Client: What surface does this minibinder cover on its target, a B3/B4 tRNA-binding domain-containing protein?

Target: MLTKSEYFKKTYPDAKLGILVMNDVKNLKTNPEFIKTKSLLKEQLLVQYKNYDRKEFVKSEPMCYYKNYYKKFKKTYPVLLQLESVVLKSNPIPNVSTIVEAMFIAELKNMLLTAAHDLDKIEIPIQLNLTHGTESFIGISNKEQFTAANDMMLSDQKGIISSILNGPDYRTRITNDTKNVLFSVYAPTGIDDITIHNHLNDIIKYVSIFSPNTKVHSLNIF

Starting binder: MTAEERAEAIAEAAFEEYLADFEFDEDDDEVEVVVMYPVEVDDEDGDGDIYYYFLKQRMRRQR

Co-folded model of the target and the binder:
């Protein structure tokens, strides 16, 4: 299913990719038990971050590894902004669809950069590679994205499906009709397998709340 | 205003709120702030669609 390019292996020999495939997922607008789960997590995060100091937080794991990666490109780590929106500005967790919500709250809990793809729109095999800075793809906002050089990316037979800096693509996005999901986690150098594994298991737990008949097809760290 | 336009306005407002009190890291003088906002809008588009807005803003510290 997945290969790493020689260019990726040479440039980032210790970086990892987590892949979770779940089948028969029910993507819902709402679910009473999942509403409770989201509310409980928000309460826990507000307690955890009551004395939040960004300068100290970005030195902690895993933020330091993502900050180091994004700083090479003079960009902010998007998951940090999402966390601050919820815990500093009291903004709600998005109410969009349960698959997207599960990914979002897992990111807030674990601070690992995660994407979700409609597996039925991916044309296997997938390759983990680096961008060359000459590519473009239609990003998740349905707008053309232009790559920087040497960014970690995933591609399928039709092109780029995500990169760290430009996010996921439009073609493979989660929609209300999605039933089979590929979750990916980009883990820059420094993040260990246990951290990635725990994060992917949290996603399984959250999805299982609103989709109890879902099946975990595979969970792999590459 | 279409459902898509309303969703975009919601995402842009959230982004502007974040930028209003943005703080640079001590050793940065230029950075691009990047975020993705998923937004659902139910009205006039049937059962509600998921819209995604990938927003970017270049910020430069004054010297």
């Amino acid at each position: 299913m997945l290969t790493k390019s020689e260019y990726f292996k040479k440039t980032y020999p210790d970086a990892k990719l987590g892949i979770l495939v779940m089948n028969d997922v029910k993507n819902l607008k709402t679910n009473p038990e999942f509403i409770k789960t989201k509310s409980l997590l928000k309460e826990q995060l507000l307690v955890q971050y009551k004395n939040y100091d960004r300068k100290e937080f970005v030195k902690s794991e895993p933020m330091c590894y993502y900050k180091n990666y994004y700083k090479k490109f003079k960009k902010t780590y998007p998951v940090l902004l999402q966390l601050e929106s919820v815990v500093l500005k009291s903004n709600p967790i998005p109410n969009v669809s349960t698959i997207v919500e599960a990914m979002f709250i897992a990111e807030l809990k674990n601070m690992l950069l995660t994407a979700a793809h409609d597996l039925d729109k991916i044309e296997i095999p997938i390759q983990l590679n680096l961008t060359h800075g000459t590519e473009s793809f239609i990003g998740i906002s349905n707008k053309e994205q232009f790559t920087a050089a040497n960014d970690m990316m995933l591609s399928d037979q039709k092109g780029i499906i995500s990169s760290i800096l430009n996010g996921p693509d439009y073609r493979t996005r989660i929609t209300n009709d999605t039933k089979n999901v590929l979750f990916s986690v980009y883990a820059p150098t420094g993040i260990d397998d246990i951290t990635i594994h725990n994060h992917l298991n949290d996603i399984i737990k959250y999805v299982s709340i609103f989709s109890p008949n879902t099946k975990v097809h595979s969970l792999n760290i590459f | 205003m279409t459902a898509e336009e309303r969703a975009e306005a919601i995402a842009e407002a959230a982004f502007e709120e974040y930028l209003a009190d943005f703080e640079f890291d001590e050793d940065d003088d230029e950075v691009e702030v990047v975020v993705m906002y998923p937004v659902e809008v139910d009205d006039e588009d049937g059962d509600g669609d998921i819209y995604y807005y990938f927003l970017k803003q270049r910020m430069r510290r004054q010297r």

Consultant: It covers a lysine-rich patch, including the target's Lys67, Lys71, Lys74 and Lys75, and nonpolar spots around Leu81, Val96 and Ile140. The binder meets them with a helix, an acidic loop and two strands. The structures are computed, so every binding effect is a prediction rather than a measurement.

Client: The first round changes the binder's Phe22 to His, Val31 to His and Met36 to Tyr. Loop residue Phe22 grazes the target's Thr76. On the first strand, Val31 rests against target Lys75 and Thr76, and Met36 against Ile140. Do these mutations leave binding unchanged?

Consultant: No, predicted binding falls sharply, and the binder has no reliable placement. Making three nonpolar side chains more polar may spoil their fit, but their effects can't be separated.

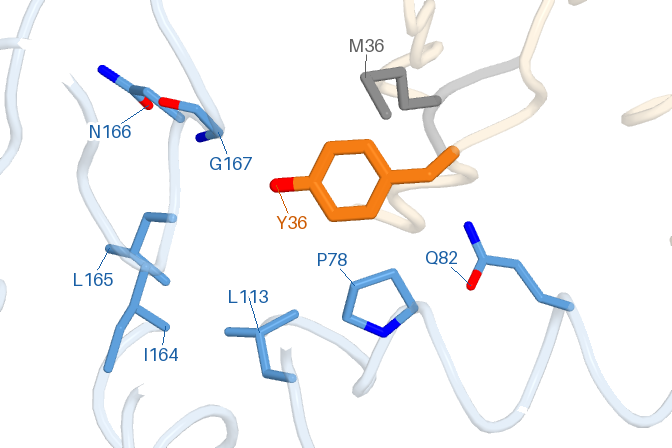
Met36 to Tyr, old side chain gray and new orange, with target residues including Pro78, Leu165 and Asn166 in blue. Only one of the repeated predictions is pictured each time, with dashes for its possible hydrogen bonds; the text goes by what most predictions agree on, which may be fewer bonds.

Client: Would Val31 to Ala alone, trimming the side chain beside target Lys75 and Thr76, count as affinity maturation?

Consultant: No, predicted affinity stays about flat. Alanine only brushes the target's Lys74 and Thr76, while binder Asp28 gains a salt bridge to Lys71. Such shifts may offset the lost packing. The starting design stays.

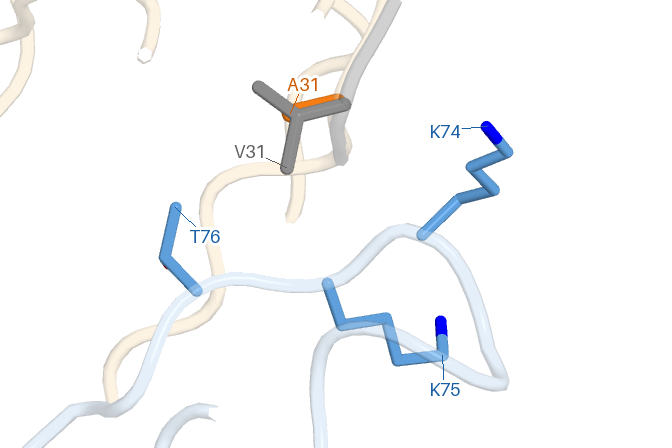
Val31 to Ala beside target Lys74, Lys75 and Thr76.

Client: Suppose we change Val33 to His and Val35 to Trp, where the first strand meets target Thr76 and Leu81. What happens to binding?

Consultant: It probably weakens greatly. No dependable pose emerges to explain why, though two larger side chains together might crowd this face of the strand.

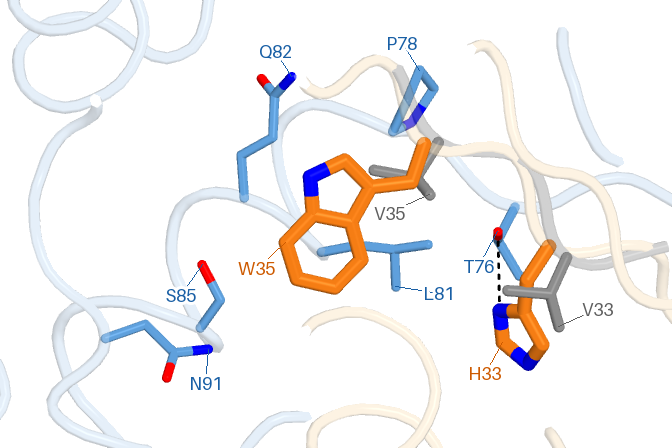
Val35 to Trp and Val33 to His near target Thr76, Leu81 and Gln82.

Client: I'm curious whether Val35 to Tyr, at that same contact with target Leu81, holds the target more firmly than the best design so far.

Consultant: No, about as firmly in the predictions. Tyrosine lies against the target's Leu81 and Gln82 and hydrogen bonds to Ser85. There seems to be room for a ring, but no clear benefit, so it isn't kept.

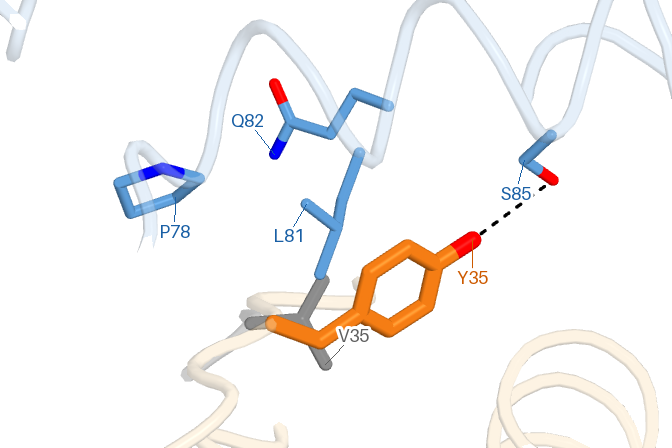
Val35 to Tyr with target Pro78, Leu81, Gln82 and Ser85.

Client: Helix residue Asp21 forms a salt bridge with target Lys89. In the binder's loop, Asp27 pairs with target Lys71, which Asp28 grazes. Does changing Asp21 to Glu, Asp27 to Glu and Asp28 to Ser leave binding unchanged?

Consultant: No, computed binding drops steeply, and the pose becomes uncertain. Two mutations preserve charge, so side-chain reach may matter, though losing the third acid could also be responsible.

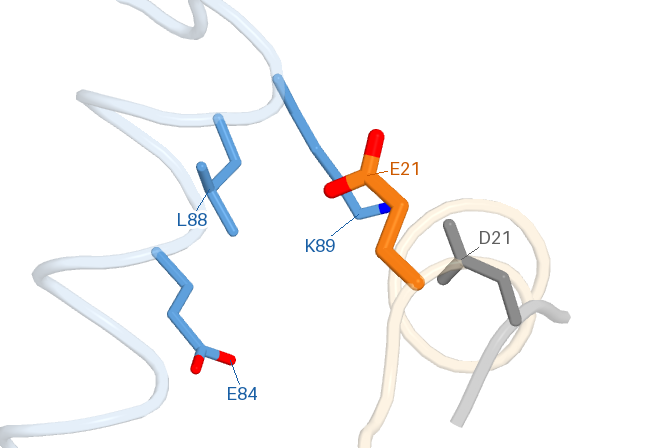
Asp21 to Glu, laid onto the earlier pose, near target Glu84, Leu88 and Lys89.

Client: Would Asp27 to Arg alone, at the salt bridge with target Lys71, mature affinity?

Consultant: No, it erodes predicted affinity, leaving no trustworthy pose. A positive side chain cannot keep that bridge and is probably repelled by the nearby lysines.

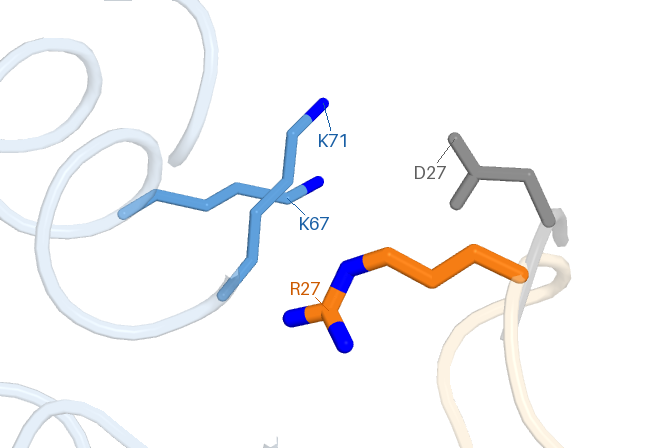
Asp27 to Arg beside target Lys67 and Lys71.

Client: The binder's Glu32 pairs backbone to backbone with target Lys74 and Thr76 and forms a salt bridge with Lys75, while Met36 contacts target Ile140. Suppose we change Glu32 to Met and Met36 to Asn. What happens?

Consultant: Binding is expected to weaken. The placement is unclear, but the cost could come from removing a charge pair, a hydrophobic contact or both.

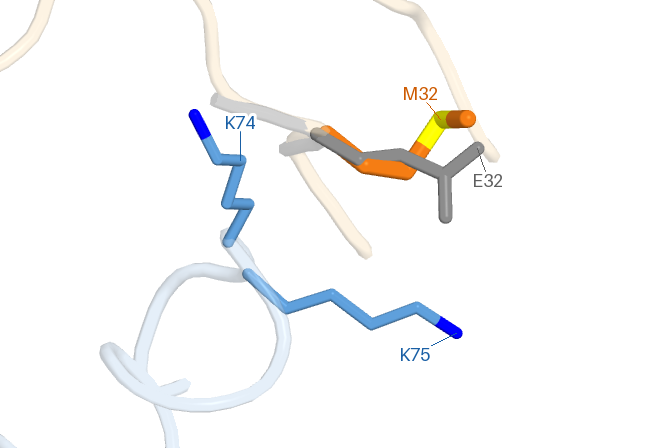
Glu32 to Met beside target Lys74 and Lys75.

Client: The binder's Val34 has a backbone hydrogen bond to target Thr76, and Asp49, on the second strand, skims target Asn176. Do Val34 to Ser and Asp49 to Asn hold the target more firmly?

Consultant: Yes, more firmly as modelled, and this becomes the best design so far. Ser34 lightly touches target Thr76, Pro78 and Leu81, and Asn49 still skims Asn176. Elsewhere, binder Glu17 gains a hydrogen bond to target Asn91, and Glu40 a salt bridge to target Lys29. The binder may settle differently, but the local contacts don't explain the gain.

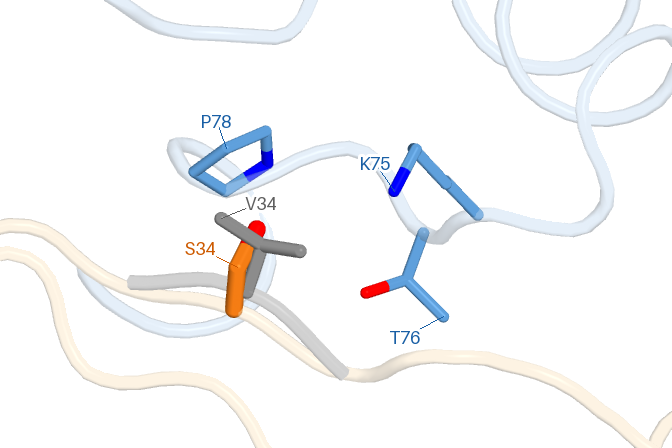
Val34 to Ser with target Lys75, Thr76 and Pro78.

Client: On that design, does changing Phe15 to Tyr and Lys56 to Met leave binding unchanged? Phe15, in the helix, just reaches target Leu81, and Lys56, on the second strand, hydrogen bonds to target Gln145.

Consultant: No, predicted binding goes far down, with no convincing pose. Methionine cannot replace lysine's hydrogen bond, and the added hydroxyl might disturb helix packing. Either could contribute.

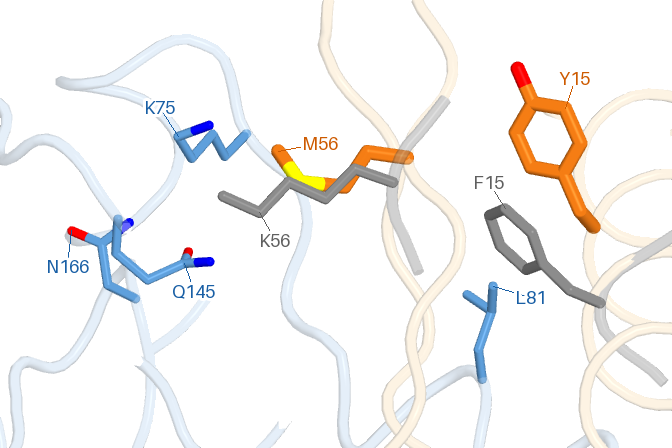
Lys56 to Met and Phe15 to Tyr with target Lys75, Leu81, Gln145 and Asn166.

Client: Would Val35 to Trp by itself, at the contact with target Leu81, be affinity maturing?

Consultant: No, computed affinity stays about level, so valine remains. Tryptophan leans on target Ser85 instead. Its tolerance here casts suspicion on His33, or the combination, in the earlier pair, although the background differs.

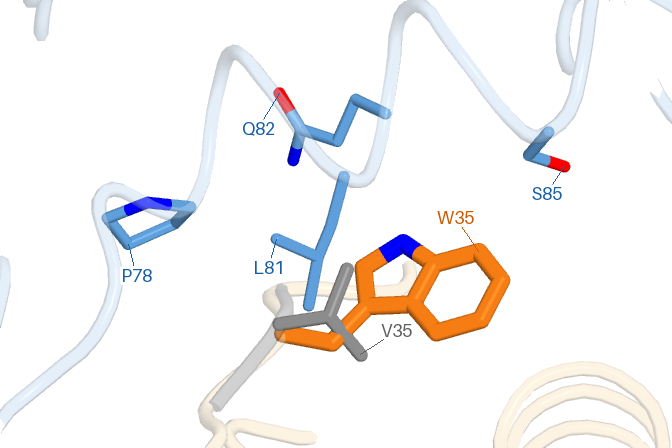
Val35 to Trp with target Pro78, Leu81, Gln82 and Ser85.

Client: Suppose we change Glu32 to Tyr and Ser34 back to Val. Glu32 grips the target from Lys74 to Thr76, and Ser34 sits lightly by target Thr76, Pro78 and Leu81. What follows?

Consultant: Binding probably weakens a great deal, and no pose is predicted with confidence. Valine is accommodated in the starting design, so I suspect the swap of an acid for a bulky ring beside target Lys75.

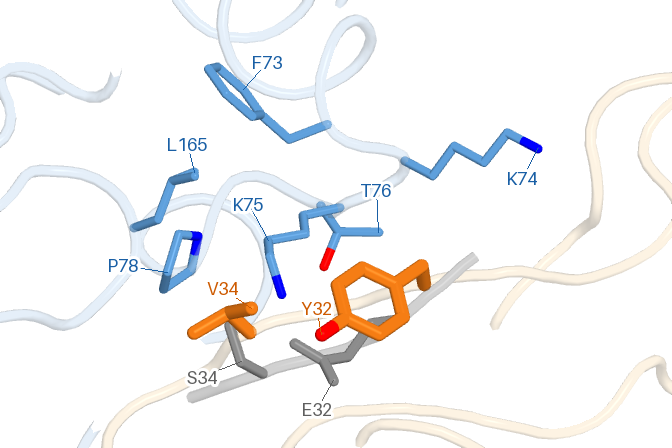
Glu32 to Tyr and Ser34 to Val, laid onto the earlier pose, near target Lys74, Lys75, Thr76 and Pro78.

Client: What about Glu32 to Asp, at the same target lysines, with Tyr53 to Phe, where the second strand grazes target Ser141? Is the target bound more firmly?

Consultant: No, about as firmly by prediction, and neither is kept. Asp32 retains the backbone bonds and salt bridge, suggesting that either acid serves. Phe53 still only grazes target Ser141.

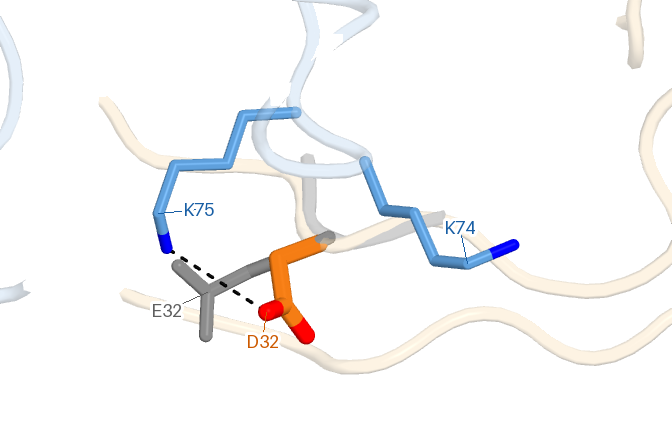
Glu32 to Asp beside target Lys74 and Lys75.

Client: Does Val35 to Gln, replacing the nonpolar contact with target Leu81, leave binding unchanged?

Consultant: No, predicted binding goes up, making this the best design so far. Gln35 hydrogen bonds to the backbone of target Pro78 and to Gln82, which it also lies against. Its flexible amide may reach polar partners that valine and the aromatic rings leave unused.

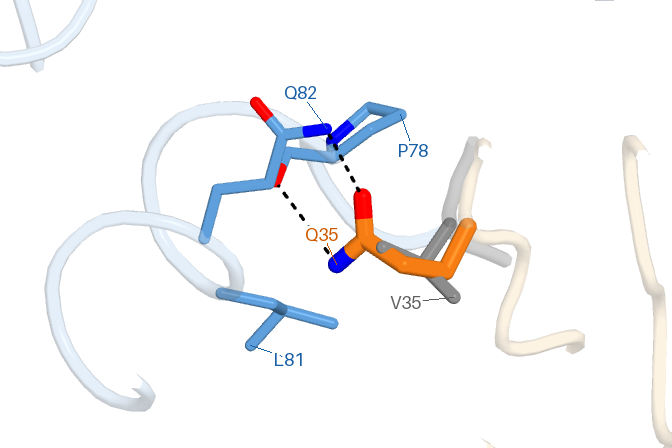
Val35 to Gln with target Pro78, Leu81 and Gln82.

Client: With Gln35 carried forward, would Asp21 to Arg and Val33 to Glu mature affinity? Asp21 pairs with target Lys89, and Val33 now only brushes target Thr76 and Leu81.

Consultant: No, they erode predicted affinity severely, and the placement is unresolved. Arginine may repel target Lys89, while glutamate may bring a charge into a poorly suited spot.

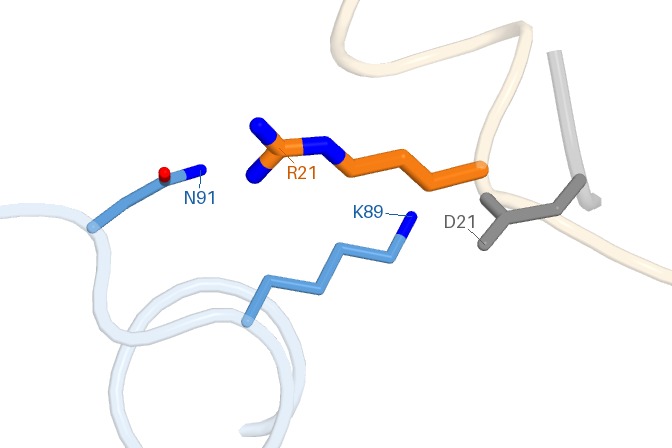
Asp21 to Arg, laid onto the earlier pose, near target Lys89 and Asn91.

Client: Suppose we change Tyr18 to Val. This helix residue rests against target Leu81 and Lys89, with a backbone hydrogen bond to the latter. What happens to binding?

Consultant: Little change is expected, and the mutation isn't kept in this round. Valine scarcely reaches either residue, but binder Val31 gains contact with target Lys74, and Gln35 with target Pro78. The ring appears dispensable.

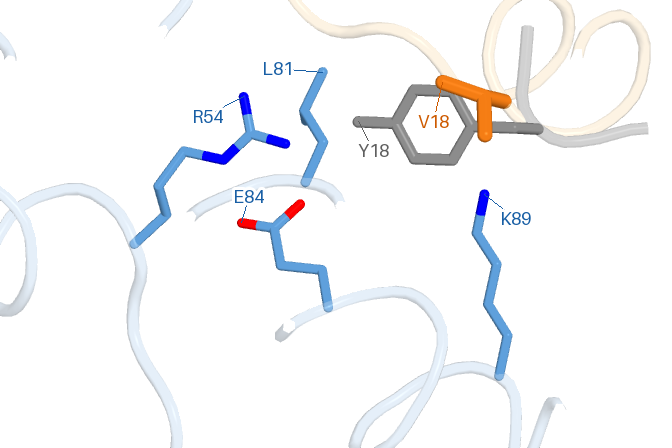
Tyr18 to Val with target Arg54, Leu81, Glu84 and Lys89.

Client: I'm curious about Tyr18 to Val together with Asp21 to Ser and Tyr53 to Val. The old residues supply that helix packing, the salt bridge to target Lys89 and a glancing contact with target Ser141. Is the hold firmer than in the best design so far?

Consultant: Yes, it is predicted to be firmer, and all three carry forward. Ser21 hydrogen bonds to target Lys89, Val18 and Val53 brush target Leu81 and Ser141, and Glu17 regains its bond to target Asn91, though Gln35 loses target Gln82. Since Val18 alone changes little, the gain presumably involves one or both of its companions.

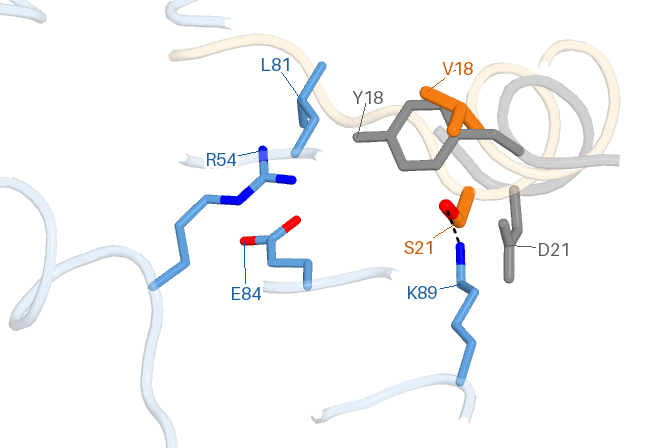
Tyr18 to Val and Asp21 to Ser with target Arg54, Leu81, Glu84 and Lys89.

Client: Does changing Met36 to Tyr, Glu40 to Asp and Ile50 to Pro leave binding unchanged? On the strands, Met36 contacts target Ile140, Glu40 meets target Lys29 and Val96, and Ile50 nestles against target Val96, Ser97 and Thr175.

Consultant: No, modelled binding falls sharply, without a reliable pose. Proline lacks a backbone amide hydrogen and could disrupt the second strand, but the other mutations may hurt too.

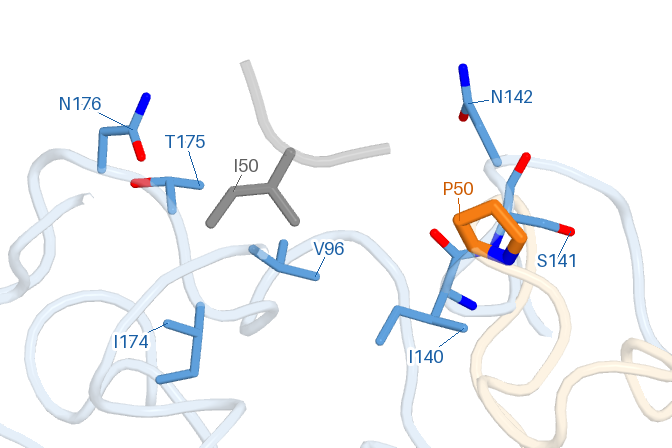
Ile50 to Pro, laid onto the earlier pose, near target Val96, Thr175 and Asn176.

Client: Would Ser34 to Leu with Tyr52 to Ser be affinity maturing? Ser34 skims target Thr76 and Pro78. Tyr52, on the second strand, lies against target Ile140 and Arg173 and hydrogen bonds to the backbone of Ile174.

Consultant: No, predicted affinity erodes badly, and the pose is uncertain. Serine is probably too short to replace tyrosine's contacts, and leucine might add crowding.

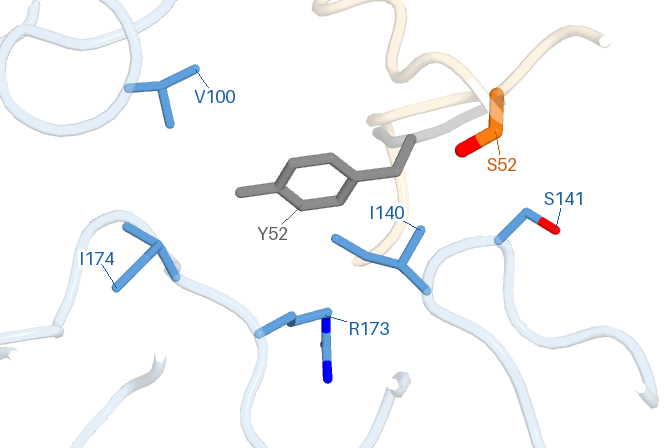
Tyr52 to Ser, laid onto the earlier pose, near target Ile140, Arg173 and Ile174.

Client: Which design is best overall?

Consultant: The one carrying Tyr18 to Val, Asp21 to Ser, Val34 to Ser, Val35 to Gln, Asp49 to Asn and Tyr53 to Val. Its predicted binding is far better than the starting design's, and its interface is modelled with confidence.

Final binder: MTAEERAEAIAEAAFEEVLASFEFDEDDDEVEVSQMYPVEVDDEDGDGNIYYVFLKQRMRRQR

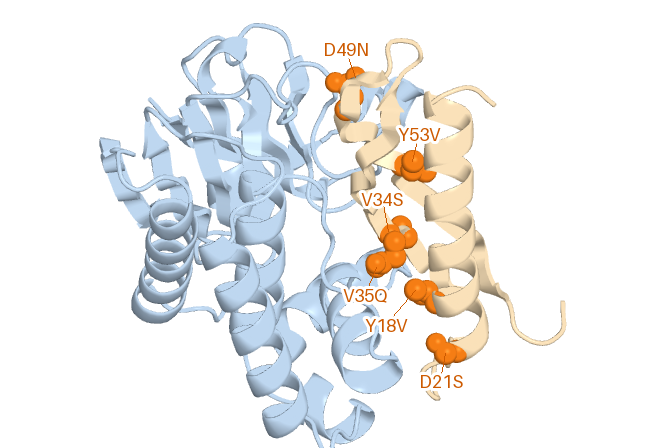
The whole final complex, target pale blue and binder pale orange, with side chains that differ from the start as orange spheres.

Client: So what does this target want from a binder?

Consultant: The predictions favor acids facing its lysine patch: Asp27 for target Lys71, and Glu or Asp at binder position 32 for target Lys75, alongside the backbone pairing. At position 35 they favor glutamine, which reaches the target's backbone, while aromatic rings add little. Serines at 21 and 34 belong to favored combinations, and smaller side chains are tolerated at 18 and 31.

They also favor keeping the binder's Met36, Ile50 and Tyr52 against the surface around target Val96 and Ile140, and Lys56 as a hydrogen bond donor, though that evidence comes from combined mutations. The clearest thing to avoid is a positive charge at binder position 27. More tentatively, avoid arginine at 21, losing the acid at 32, histidine or glutamate at 33, and proline in the second strand.